Designing an antibody against UPF0310 protein D0C36_05250

An aspartate sits just past the end of a helix in UPF0310 protein D0C36_05250 from Bacteroidota, and both chains of our starting antibody reach it. It opens a loop rich in acidic residues and lysines, and a second helix nearby carries histidines and a leucine. These make up most of the site, and the binder is an Fv, a pair of heavy and light variable domains.

Target sequence: MATRFWVVVTSRDHALDGEKAGIVQVNHGKNAPLKRMAAGHKVLYYASKMGIGQKELCQRFVALATLTDDDIFQHEMTSTFKPYRRKATYEQVKEAEIRPLIDDLEFIKVKEKWGYIFRTGFFEINQHDFDLIISHMHK

Starting design: VH: QVQLVQSGAEVKKPGASVKVSCKASGYNVDTLIIHWVRQAPGQGLEYMGWIVLISGLTNYAQKFQGRVTMTRDTSISTVYMEVRRLRSDDTAVYYCATGWTSLKVWGQGTLVTVSS VL: DIVMTQSPSSLSASVGDRVTITCRASQNIYNNLHWYQHEPGKAPKLLIYAASKLAGGVTSRFSGSGSGTDFTLTISTLQPEDFATYYCLQRLNRYKTFGGGTKVDIK

Modelled complex:
């Protein structure tokens, strides 16, 4: 039963909202990214900005979730917006700035262009990168 | 700025162990990843591995896996690098180094001499 | 492990010479290549990071180029203080590797 590790990109306020609700939502509520994950997988939230539509930078890993089951469900926000979600539990963590980690993160191939991969909004990372990130998120 | 200060030179016999310390001082030193590099006489620089100061997470270069142990004491911002079952070819100057833009900050080096 | 092949292993040069040192990586390391200067009795000094970026406090006589597998350090006008050994370091992943070094001696 191999644990896999994922990064989800969103604003800090949206990451914390997901934490409060005990859910994971990816790329504005898309189904396909959630299908790639399974119960027991770990999800790190990276926030580039403090809030949606805000200019204030965050540039931190802000939350750590574990998916609790394999059920993907829709939540009706409005009659025309029904994002897909998965249930998750969240660990209490310290937020970690990415800048001290950039040079040692293997998923970042070109260090001066480190921001490019986060534009995908969702990607898998290896055990090394996960361990390095959470090593800075301990209380 | 960040500074790294290492423990003093040591003379050891083959089969013994040595533990070199590296004390970090400065701003935000807890987030540092401390790397260890050595240079034997007449040889080039050889990468050994790293430790995260705040968590103790380690990674060792394959050559040193099983003989090198890195630990830390967060209360004094110090990491330790221990080499066990010393051989004469472990005679070297051992450096600790850190930096968020590659290895910019280096300790002064610690000479470890392994002789019979 | 990523093998770094550095050449030449040594060279003799005069003050004022242009010196070129190369490193070749055994696989694509993108721009994760750093250059150090090392004098006996002193700690190594970072010169160039990310293949081409000049480290703070380093004279612009030093420059770096290359990406992928082939990298070059250039000293445009060699000075007396530049007689040292130079090392490349790849830092792509958890297993960092130095090149074998290039000793630059006075002619």
């Amino acid at each position: 039963m191999a644990t896999r590790f994922w990064v989800v990109v969103t604003s800090r306020d949206h990451a914390l909202d997901g934490e409060k609700a005990g859910i994971v939502q990816v790329n504005h509520g898309k189904n396909a990214p959630l299908k790639r994950m399974a119960a027991g997988h770990k999800v790190l939230y990276y926030a580039s900005k403090m809030g949606i539509g805000q200019k204030e930078l965050c540039q931190r890993f802000v939350a750590l979730a574990t998916l609790t089951d394999d059920d993907i469900f829709q939540h009706e926000m409005t009659s025309t917006f029904k994002p897909y979600r998965r249930k998750a539990t969240y660990e209490q963590v310290k937020e970690a700035e990415i800048r001290p980690l950039i040079d040692d993160l293997e998923f970042i191939k070109v260090k001066e262009k480190w921001g490019y991969i986060f534009r995908t909004g969702f990607f898998e990372i290896n055990q090394h990168d996960f361990d390095l990130i959470i090593s800075h998120m301990h209380k | 700025q960040v500074q790294l200060v290492q423990s003093g030179a040591e003379v050891k016999k083959p089969g013994a162990s040595v533990k070199v310390s590296c004390k970090a001082s400065g701003y935000n030193v807890d987030t540092l990843i401390i790397h260890w590099v050595r240079q034997a006489p007449g040889q080039g620089l050889e990468y050994m591995g790293w430790i995260v100061l705040i968590s103790g997470l380690t990674n060792y270069a394959q050559k040193f896996q099983g003989r090198v142990t890195m630990t830390r004491d967060t209360s004094i911002s110090t990491v330790y690098m221990e080499v066990r079952r010393l051989r004469s070819d472990d005679t070297a100057v051992y450096y600790c180094a850190t930096g968020w833009t590659s290895l910019k900050v280096w300790g002064q080096g610690t000479l470890v001499t392994v002789s019979s | 492990d990523i093998v770094m092949t550095q050449s030449p292993s040594s060279l003799s040069a005069s003050v004022g010479d242009r010196v070129t040192i190369t490193c070749r990586a055994s696989q694509n390391i993108y721009n994760n290549l750093h250059w150090y200067q090392h004098e006996p009795g002193k700690a190594p000094k970072l010169l160039i990071y990310a293949a081409s970026k000049l480290a703070g406090g380093v004279t612009s006589r030093f420059s770096g180029s290359g990406s992928g597998t082939d990298f070059t350090l250039t000293i445009s006008t060699l000075q007396p203080e530049d007689f040292a050994t130079y090392y490349c370091l790849q830092r792509l992943n958890r297993y960092k590797t130095f090149g074998g070094g290039t000793k630059v001696d006075i002619k």

Every structure and every verdict on binding here comes from computation, with nothing measured. Residues are numbered sequentially along each chain, not by an antibody scheme, and binder residues are marked heavy or light.

At the start, that aspartate, target Asp103, hydrogen bonds to the backbone of CDR-H3 and forms a salt bridge with CDR-L3. CDR-H2 lies against the helix running from target His128 to His136, while CDR-L1 meets the loop from target Lys109 to Glu112.

Round 1 tries heavy Thr31→Ile + heavy Leu57→Thr. The threonine, in CDR-H1, hydrogen bonds through its backbone to target His136, and the leucine, in CDR-H2, rests against target Asp131 and Ser135. Predicted binding is far weaker than for the starting design. No reliable pose emerges, so there are no new contacts to read. A shorter, more polar side chain at heavy 57 may cover the helix poorly, though either change could be responsible.

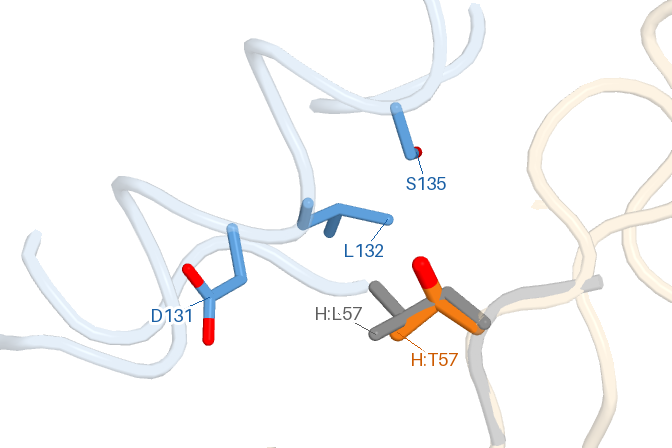
Heavy Leu57→Thr near target Asp131, Leu132 and Ser135, with the variant laid onto the earlier pose, the old side chain gray, the new one orange and target residues blue. Dashes in these pictures mark polar contacts in a single prediction; the text follows the consensus of the predictions, so the two can differ.

Round 2 pairs heavy Val52→Arg + light Arg91→Gln. The CDR-H2 valine touches target His136, and the CDR-L3 arginine forms salt bridges with target Asp103 and Asp104. The variant ranks far worse, and its position on the target is uncertain. A long, charged arginine may not fit where a compact valine meets the helix, but its effect cannot be separated from that of the light chain change.

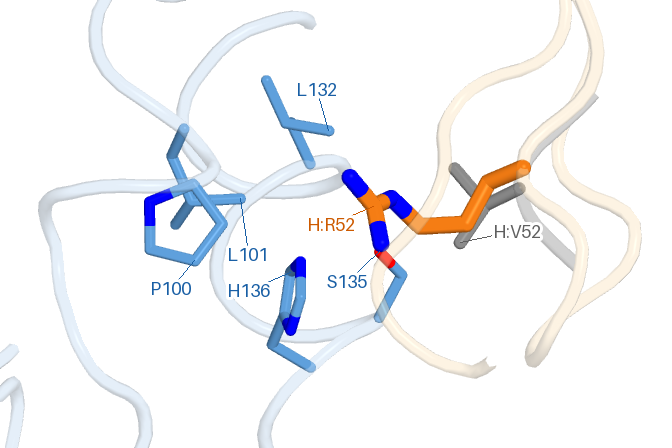
Heavy Val52→Arg among target Pro100, Leu101, Leu132, Ser135 and His136.

Round 3 works within CDR-L3, with light Leu92→Gln + light Lys96→Arg. The leucine only grazes target Lys109 and Lys111, while the lysine pairs with target Asp104. This is a far poorer predicted binder, with no dependable pose. Arginine keeps the positive charge but ends in a broader, flatter group, so either that shape is unwelcome or the leucine matters more than its faint contact suggests.

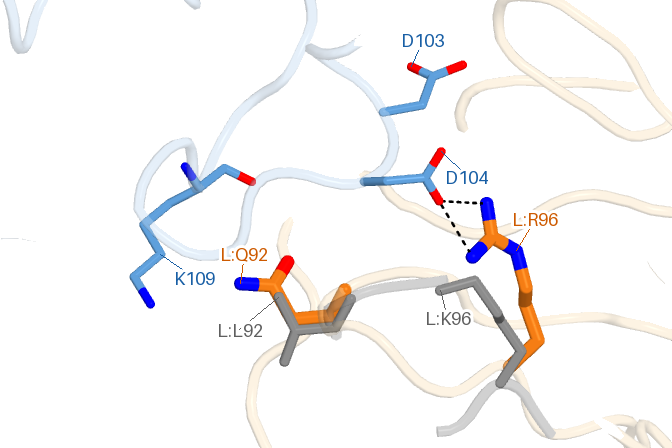
Light Leu92→Gln + light Lys96→Arg beside target Asp103, Asp104 and Lys109.

Round 4 makes heavy Thr31→Phe + light Arg91→Leu, replacing the threonine whose backbone bonds to target His136 and the arginine that pairs with target Asp103 and Asp104. Predicted binding is much weaker, and the antibody cannot be placed with confidence. The bulky ring may crowd CDR-H1, or the branched leucine may sit badly against the aspartates.

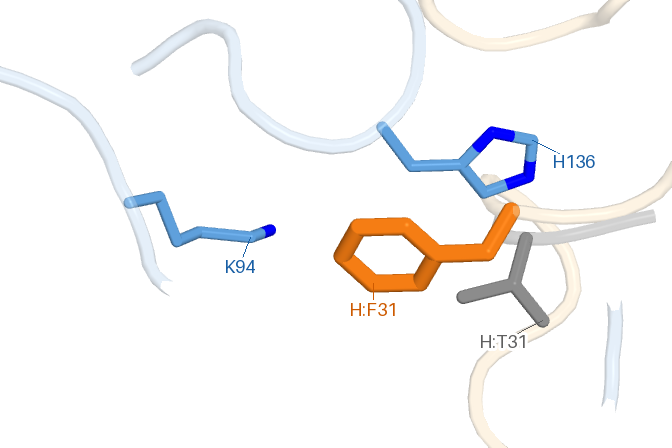
Heavy Thr31→Phe near target Lys94 and His136, with the variant laid onto the earlier pose.

Round 5 turns to CDR-L1, with light Tyr30→Leu + light Asn32→Thr. The tyrosine lies on target Lys109 and Val110. The asparagine hydrogen bonds to the backbone of target Lys109 and leans on target Lys111. The design ranks far worse and yields no trustworthy pose. Threonine is polar too, but its hydroxyl has less reach than an asparagine amide and may miss the target backbone.

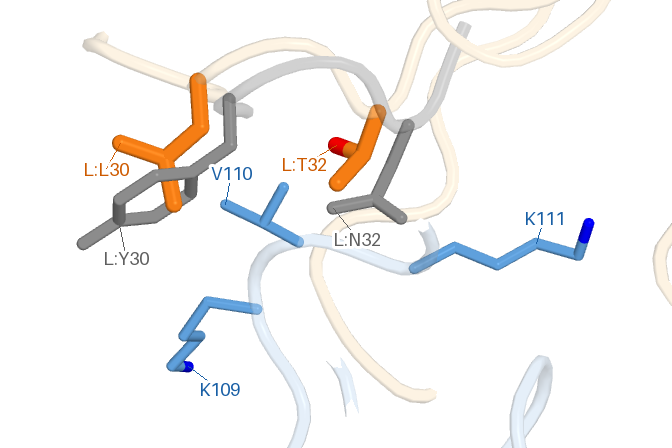
Light Tyr30→Leu + light Asn32→Thr alongside target Lys109, Val110 and Lys111.

Round 6 combines heavy Ile54→Phe + light Asn32→Ala. The isoleucine, in CDR-H2, just brushes target Ser135, and the asparagine is the one bonded to the backbone of target Lys109. The result is a much poorer predicted binder whose placement is unresolved. Alanine has no side chain group for hydrogen bonding, which is a plausible cause, although the added ring may also interfere.

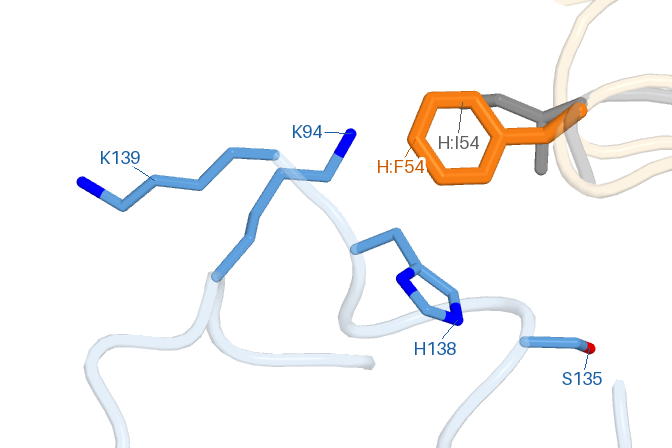
Heavy Ile54→Phe near target Lys94, Ser135, His138 and Lys139, with the variant laid onto the earlier pose.

Round 7 tests heavy Val52→Gln + light Ala50→His. The valine sits against target His136, and the CDR-L2 alanine scarcely reaches target Glu112. Predicted binding is far weaker, with no settled pose, so the starting design remains the best design so far. Both replacements of heavy Val52 are longer and more polar, which hints that this spot prefers a small nonpolar residue, though neither is tested alone.

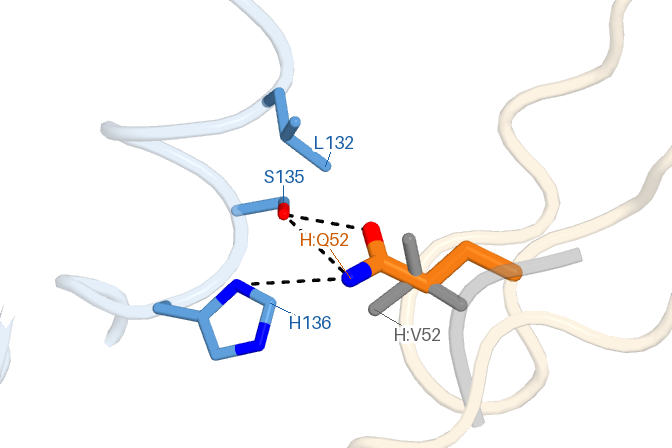
Heavy Val52→Gln beside target Leu132, Ser135 and His136.

Round 8 brings heavy Trp50→His + heavy Ser102→Tyr. The CDR-H2 tryptophan lies against target His128, and the CDR-H3 serine bonds through its backbone to target Asp103. The variant ranks worse. The new histidine only skims target Asp104, the tyrosine finds no lasting partner, and the antibody shifts. Heavy Ile33, Leu57 and Trp100 pick up target Pro100, His136 and Arg99 respectively, but heavy Thr31, Val52 and Ser55 lose their contacts at target Ser135 and His136. The smaller ring at heavy 50 or the larger residue at heavy 102 probably unseats the original arrangement.

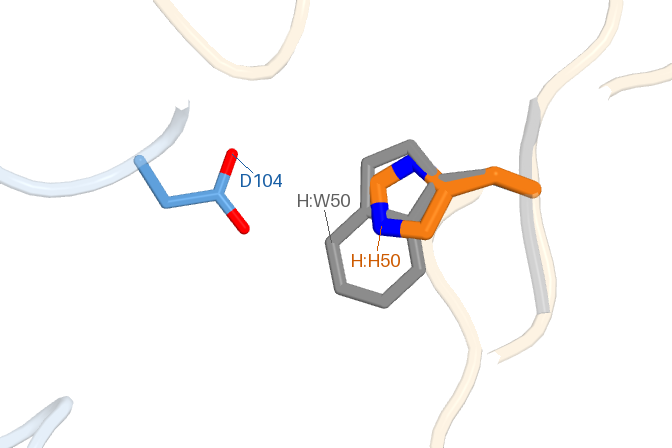
Heavy Trp50→His near target Asp104, with the old binder laid onto the new pose.

Round 9 alters CDR-H3, with heavy Trp100→Tyr + heavy Thr101→Leu. The tryptophan rests on target Pro100, and the threonine's backbone bonds to target Asp103. Predicted binding is stronger, and both changes are carried forward in the new best design so far. The tyrosine lies against target Arg99 and Ile102. The leucine keeps the backbone bond and also presses on target Asp103, while heavy Leu57 gains contact with target Leu132. A slimmer ring next to a larger nonpolar side chain may fit the end of this helix more closely, but the credit belongs to the pair.

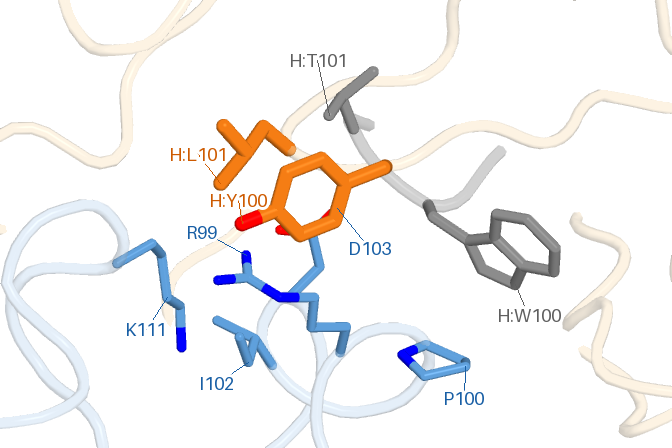
Heavy Trp100→Tyr + heavy Thr101→Leu with target Arg99, Pro100, Ile102, Asp103 and Lys111.

Round 10 applies heavy Leu57→Asn + light Lys53→Ala to that design. The leucine now covers target Asp131, Leu132 and Ser135, whereas the CDR-L2 lysine has only a glancing contact with target Glu112. The variant ranks far worse than the best design so far and has no reliable pose. As in round 1, a polar residue replaces heavy Leu57, suggesting that the helix favors nonpolar cover, though losing the lysine's charge may contribute.

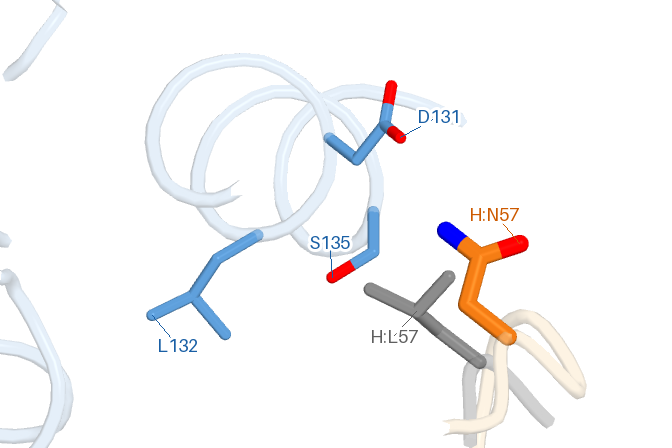
Heavy Leu57→Asn beside target Asp131, Leu132 and Ser135.

Round 11 tries heavy Gly99→Ser + light Arg91→Met. The CDR-H3 glycine hardly meets target Asp103, while the arginine lies against it and forms salt bridges with it and target Asp104. This is a far better predicted binder, and both changes join the best design so far. The serine hydrogen bonds to target Asp103, and the methionine stays against that residue without the salt bridges. Heavy Trp50 now touches and hydrogen bonds to target Asp104, and heavy Ile33 reaches target Leu101, although heavy Leu101 gives up its packing against target Asp103.

Salt bridges from light 91 are therefore dispensable in this setting. Burying a charge costs favorable contact with water, and neutral hydrogen bond donors may satisfy the aspartates more cheaply while a flexible methionine fills the space. Glutamine and leucine at light 91 come with different partner changes, so the rounds do not show that methionine itself is superior.

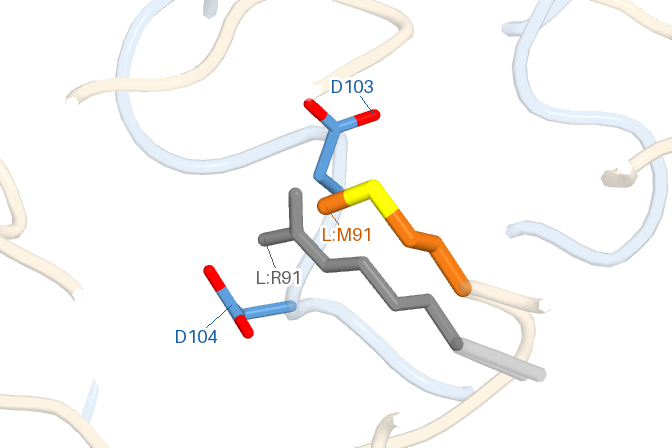
Light Arg91→Met next to target Asp103 and Asp104.

Round 12 makes heavy Thr31→Asp + light Asn31→Thr. The threonine now touches target Pro100 as well as bonding to target His136, and the CDR-L1 asparagine hydrogen bonds to target Glu112. Predicted binding is about the same, and neither change is kept. The aspartate retains the old contacts, adds a salt bridge to target Lys94 and lies against target His136, while the new threonine preserves the bond to target Glu112. Heavy Ser102, however, loses its backbone bond to target Asp103, which may offset the gains.

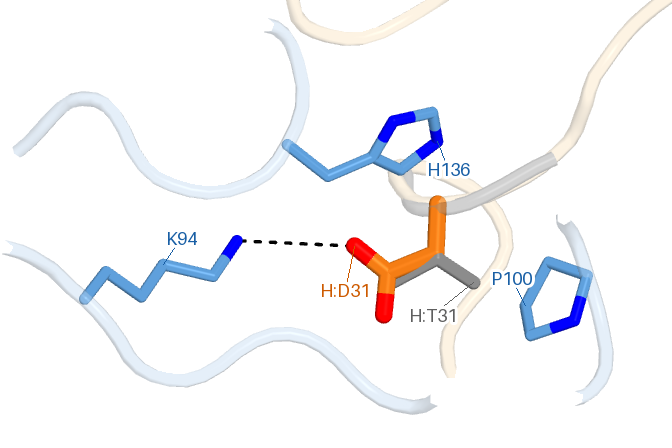
Heavy Thr31→Asp with target Lys94, Pro100 and His136.

Round 13 tests heavy Thr31→Asp + light Tyr30→Asn. The threonine again starts against target Pro100 and His136, and the tyrosine against target Lys109 and Val110. The variant ranks about level with the best design so far, which stays in place. The aspartate contacts target Pro100 and His136, this time without the salt bridge, and heavy Ser102 again loses its bond. The asparagine still touches target Val110 and hydrogen bonds to the backbone of target Lys109, so a polar contact can apparently stand in for the ring.

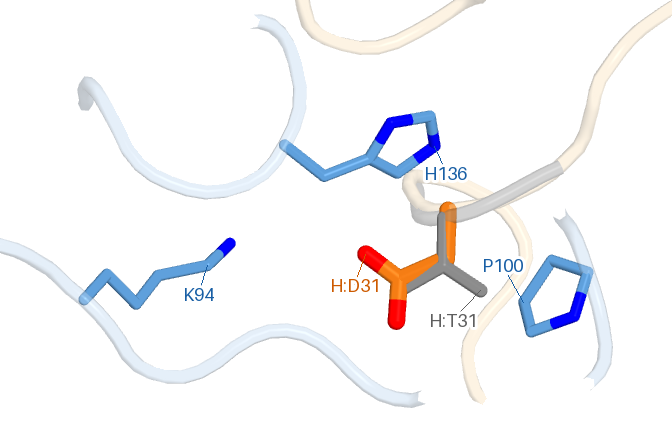
Heavy Thr31→Asp in this variant, near target Lys94, Pro100 and His136.

Round 14 pairs heavy Leu101→Asn + light Asn32→Asp. The leucine bonds through its backbone to target Asp103 and rests on target Lys111 and Glu112. The asparagine bonds to the backbone of target Lys109 and Lys111. Predicted binding is far weaker. Neither new residue holds a steady contact, the antibody moves, and heavy Thr31, Ile33 and Trp50 lose their links to target His136, Leu101 and Asp104 respectively. An aspartate side chain cannot donate a hydrogen bond as an amide does, and asparagine lacks leucine's nonpolar surface, so either change could loosen the hold on this loop.

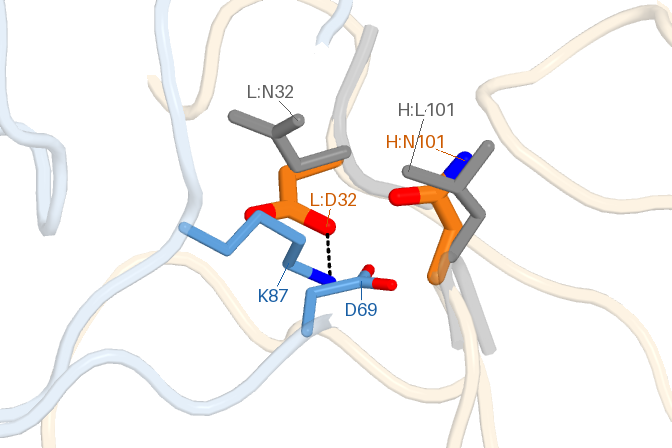
Heavy Leu101→Asn + light Asn32→Asp with target Asp69 and Lys87, the old binder laid onto the new pose.

The best design overall comes from round 11 and carries heavy Gly99→Ser + heavy Trp100→Tyr + heavy Thr101→Leu + light Arg91→Met. It ranks far better than the start, and its interface is predicted with confidence.

Final design: VH: QVQLVQSGAEVKKPGASVKVSCKASGYNVDTLIIHWVRQAPGQGLEYMGWIVLISGLTNYAQKFQGRVTMTRDTSISTVYMEVRRLRSDDTAVYYCATSYLSLKVWGQGTLVTVSS VL: DIVMTQSPSSLSASVGDRVTITCRASQNIYNNLHWYQHEPGKAPKLLIYAASKLAGGVTSRFSGSGSGTDFTLTISTLQPEDFATYYCLQMLNRYKTFGGGTKVDIK

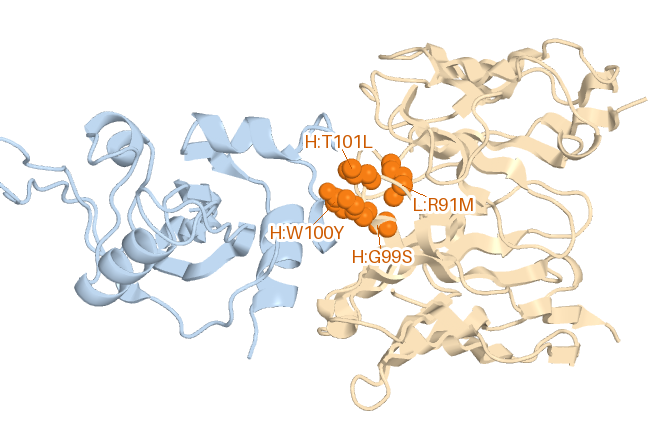
The whole final complex, with the target pale blue, the binder pale orange and the side chains that differ from the start as orange spheres.

The predictions favor a binder that surrounds target Asp103 and Asp104 with hydrogen bonds and close packing. That means a small hydroxyl at heavy 99, the backbone of heavy 101 and 102, tryptophan at heavy 50 and an uncharged methionine at light 91. Positive charge remains at light Lys96 and Arg94, facing target Asp104 and Glu106. Tyrosine at heavy 100 suits target Arg99 and Ile102, and leucine at heavy 101 covers target Lys111 and Glu112. On the flanks, the favored residues are nonpolar heavy Val52 and Leu57 against the helix and an amide at light 32 against the loop backbone.

Heavy 31 and light 30 and 31 tolerate some small polar replacements, without predicted gain. Since every change comes paired, the warnings are inferences: avoid larger nonpolar residues at heavy 31, long polar ones at heavy 52, short polar ones at heavy 57 and loss of the amide at light 32, and do not assume that another salt bridge makes a better predicted binder.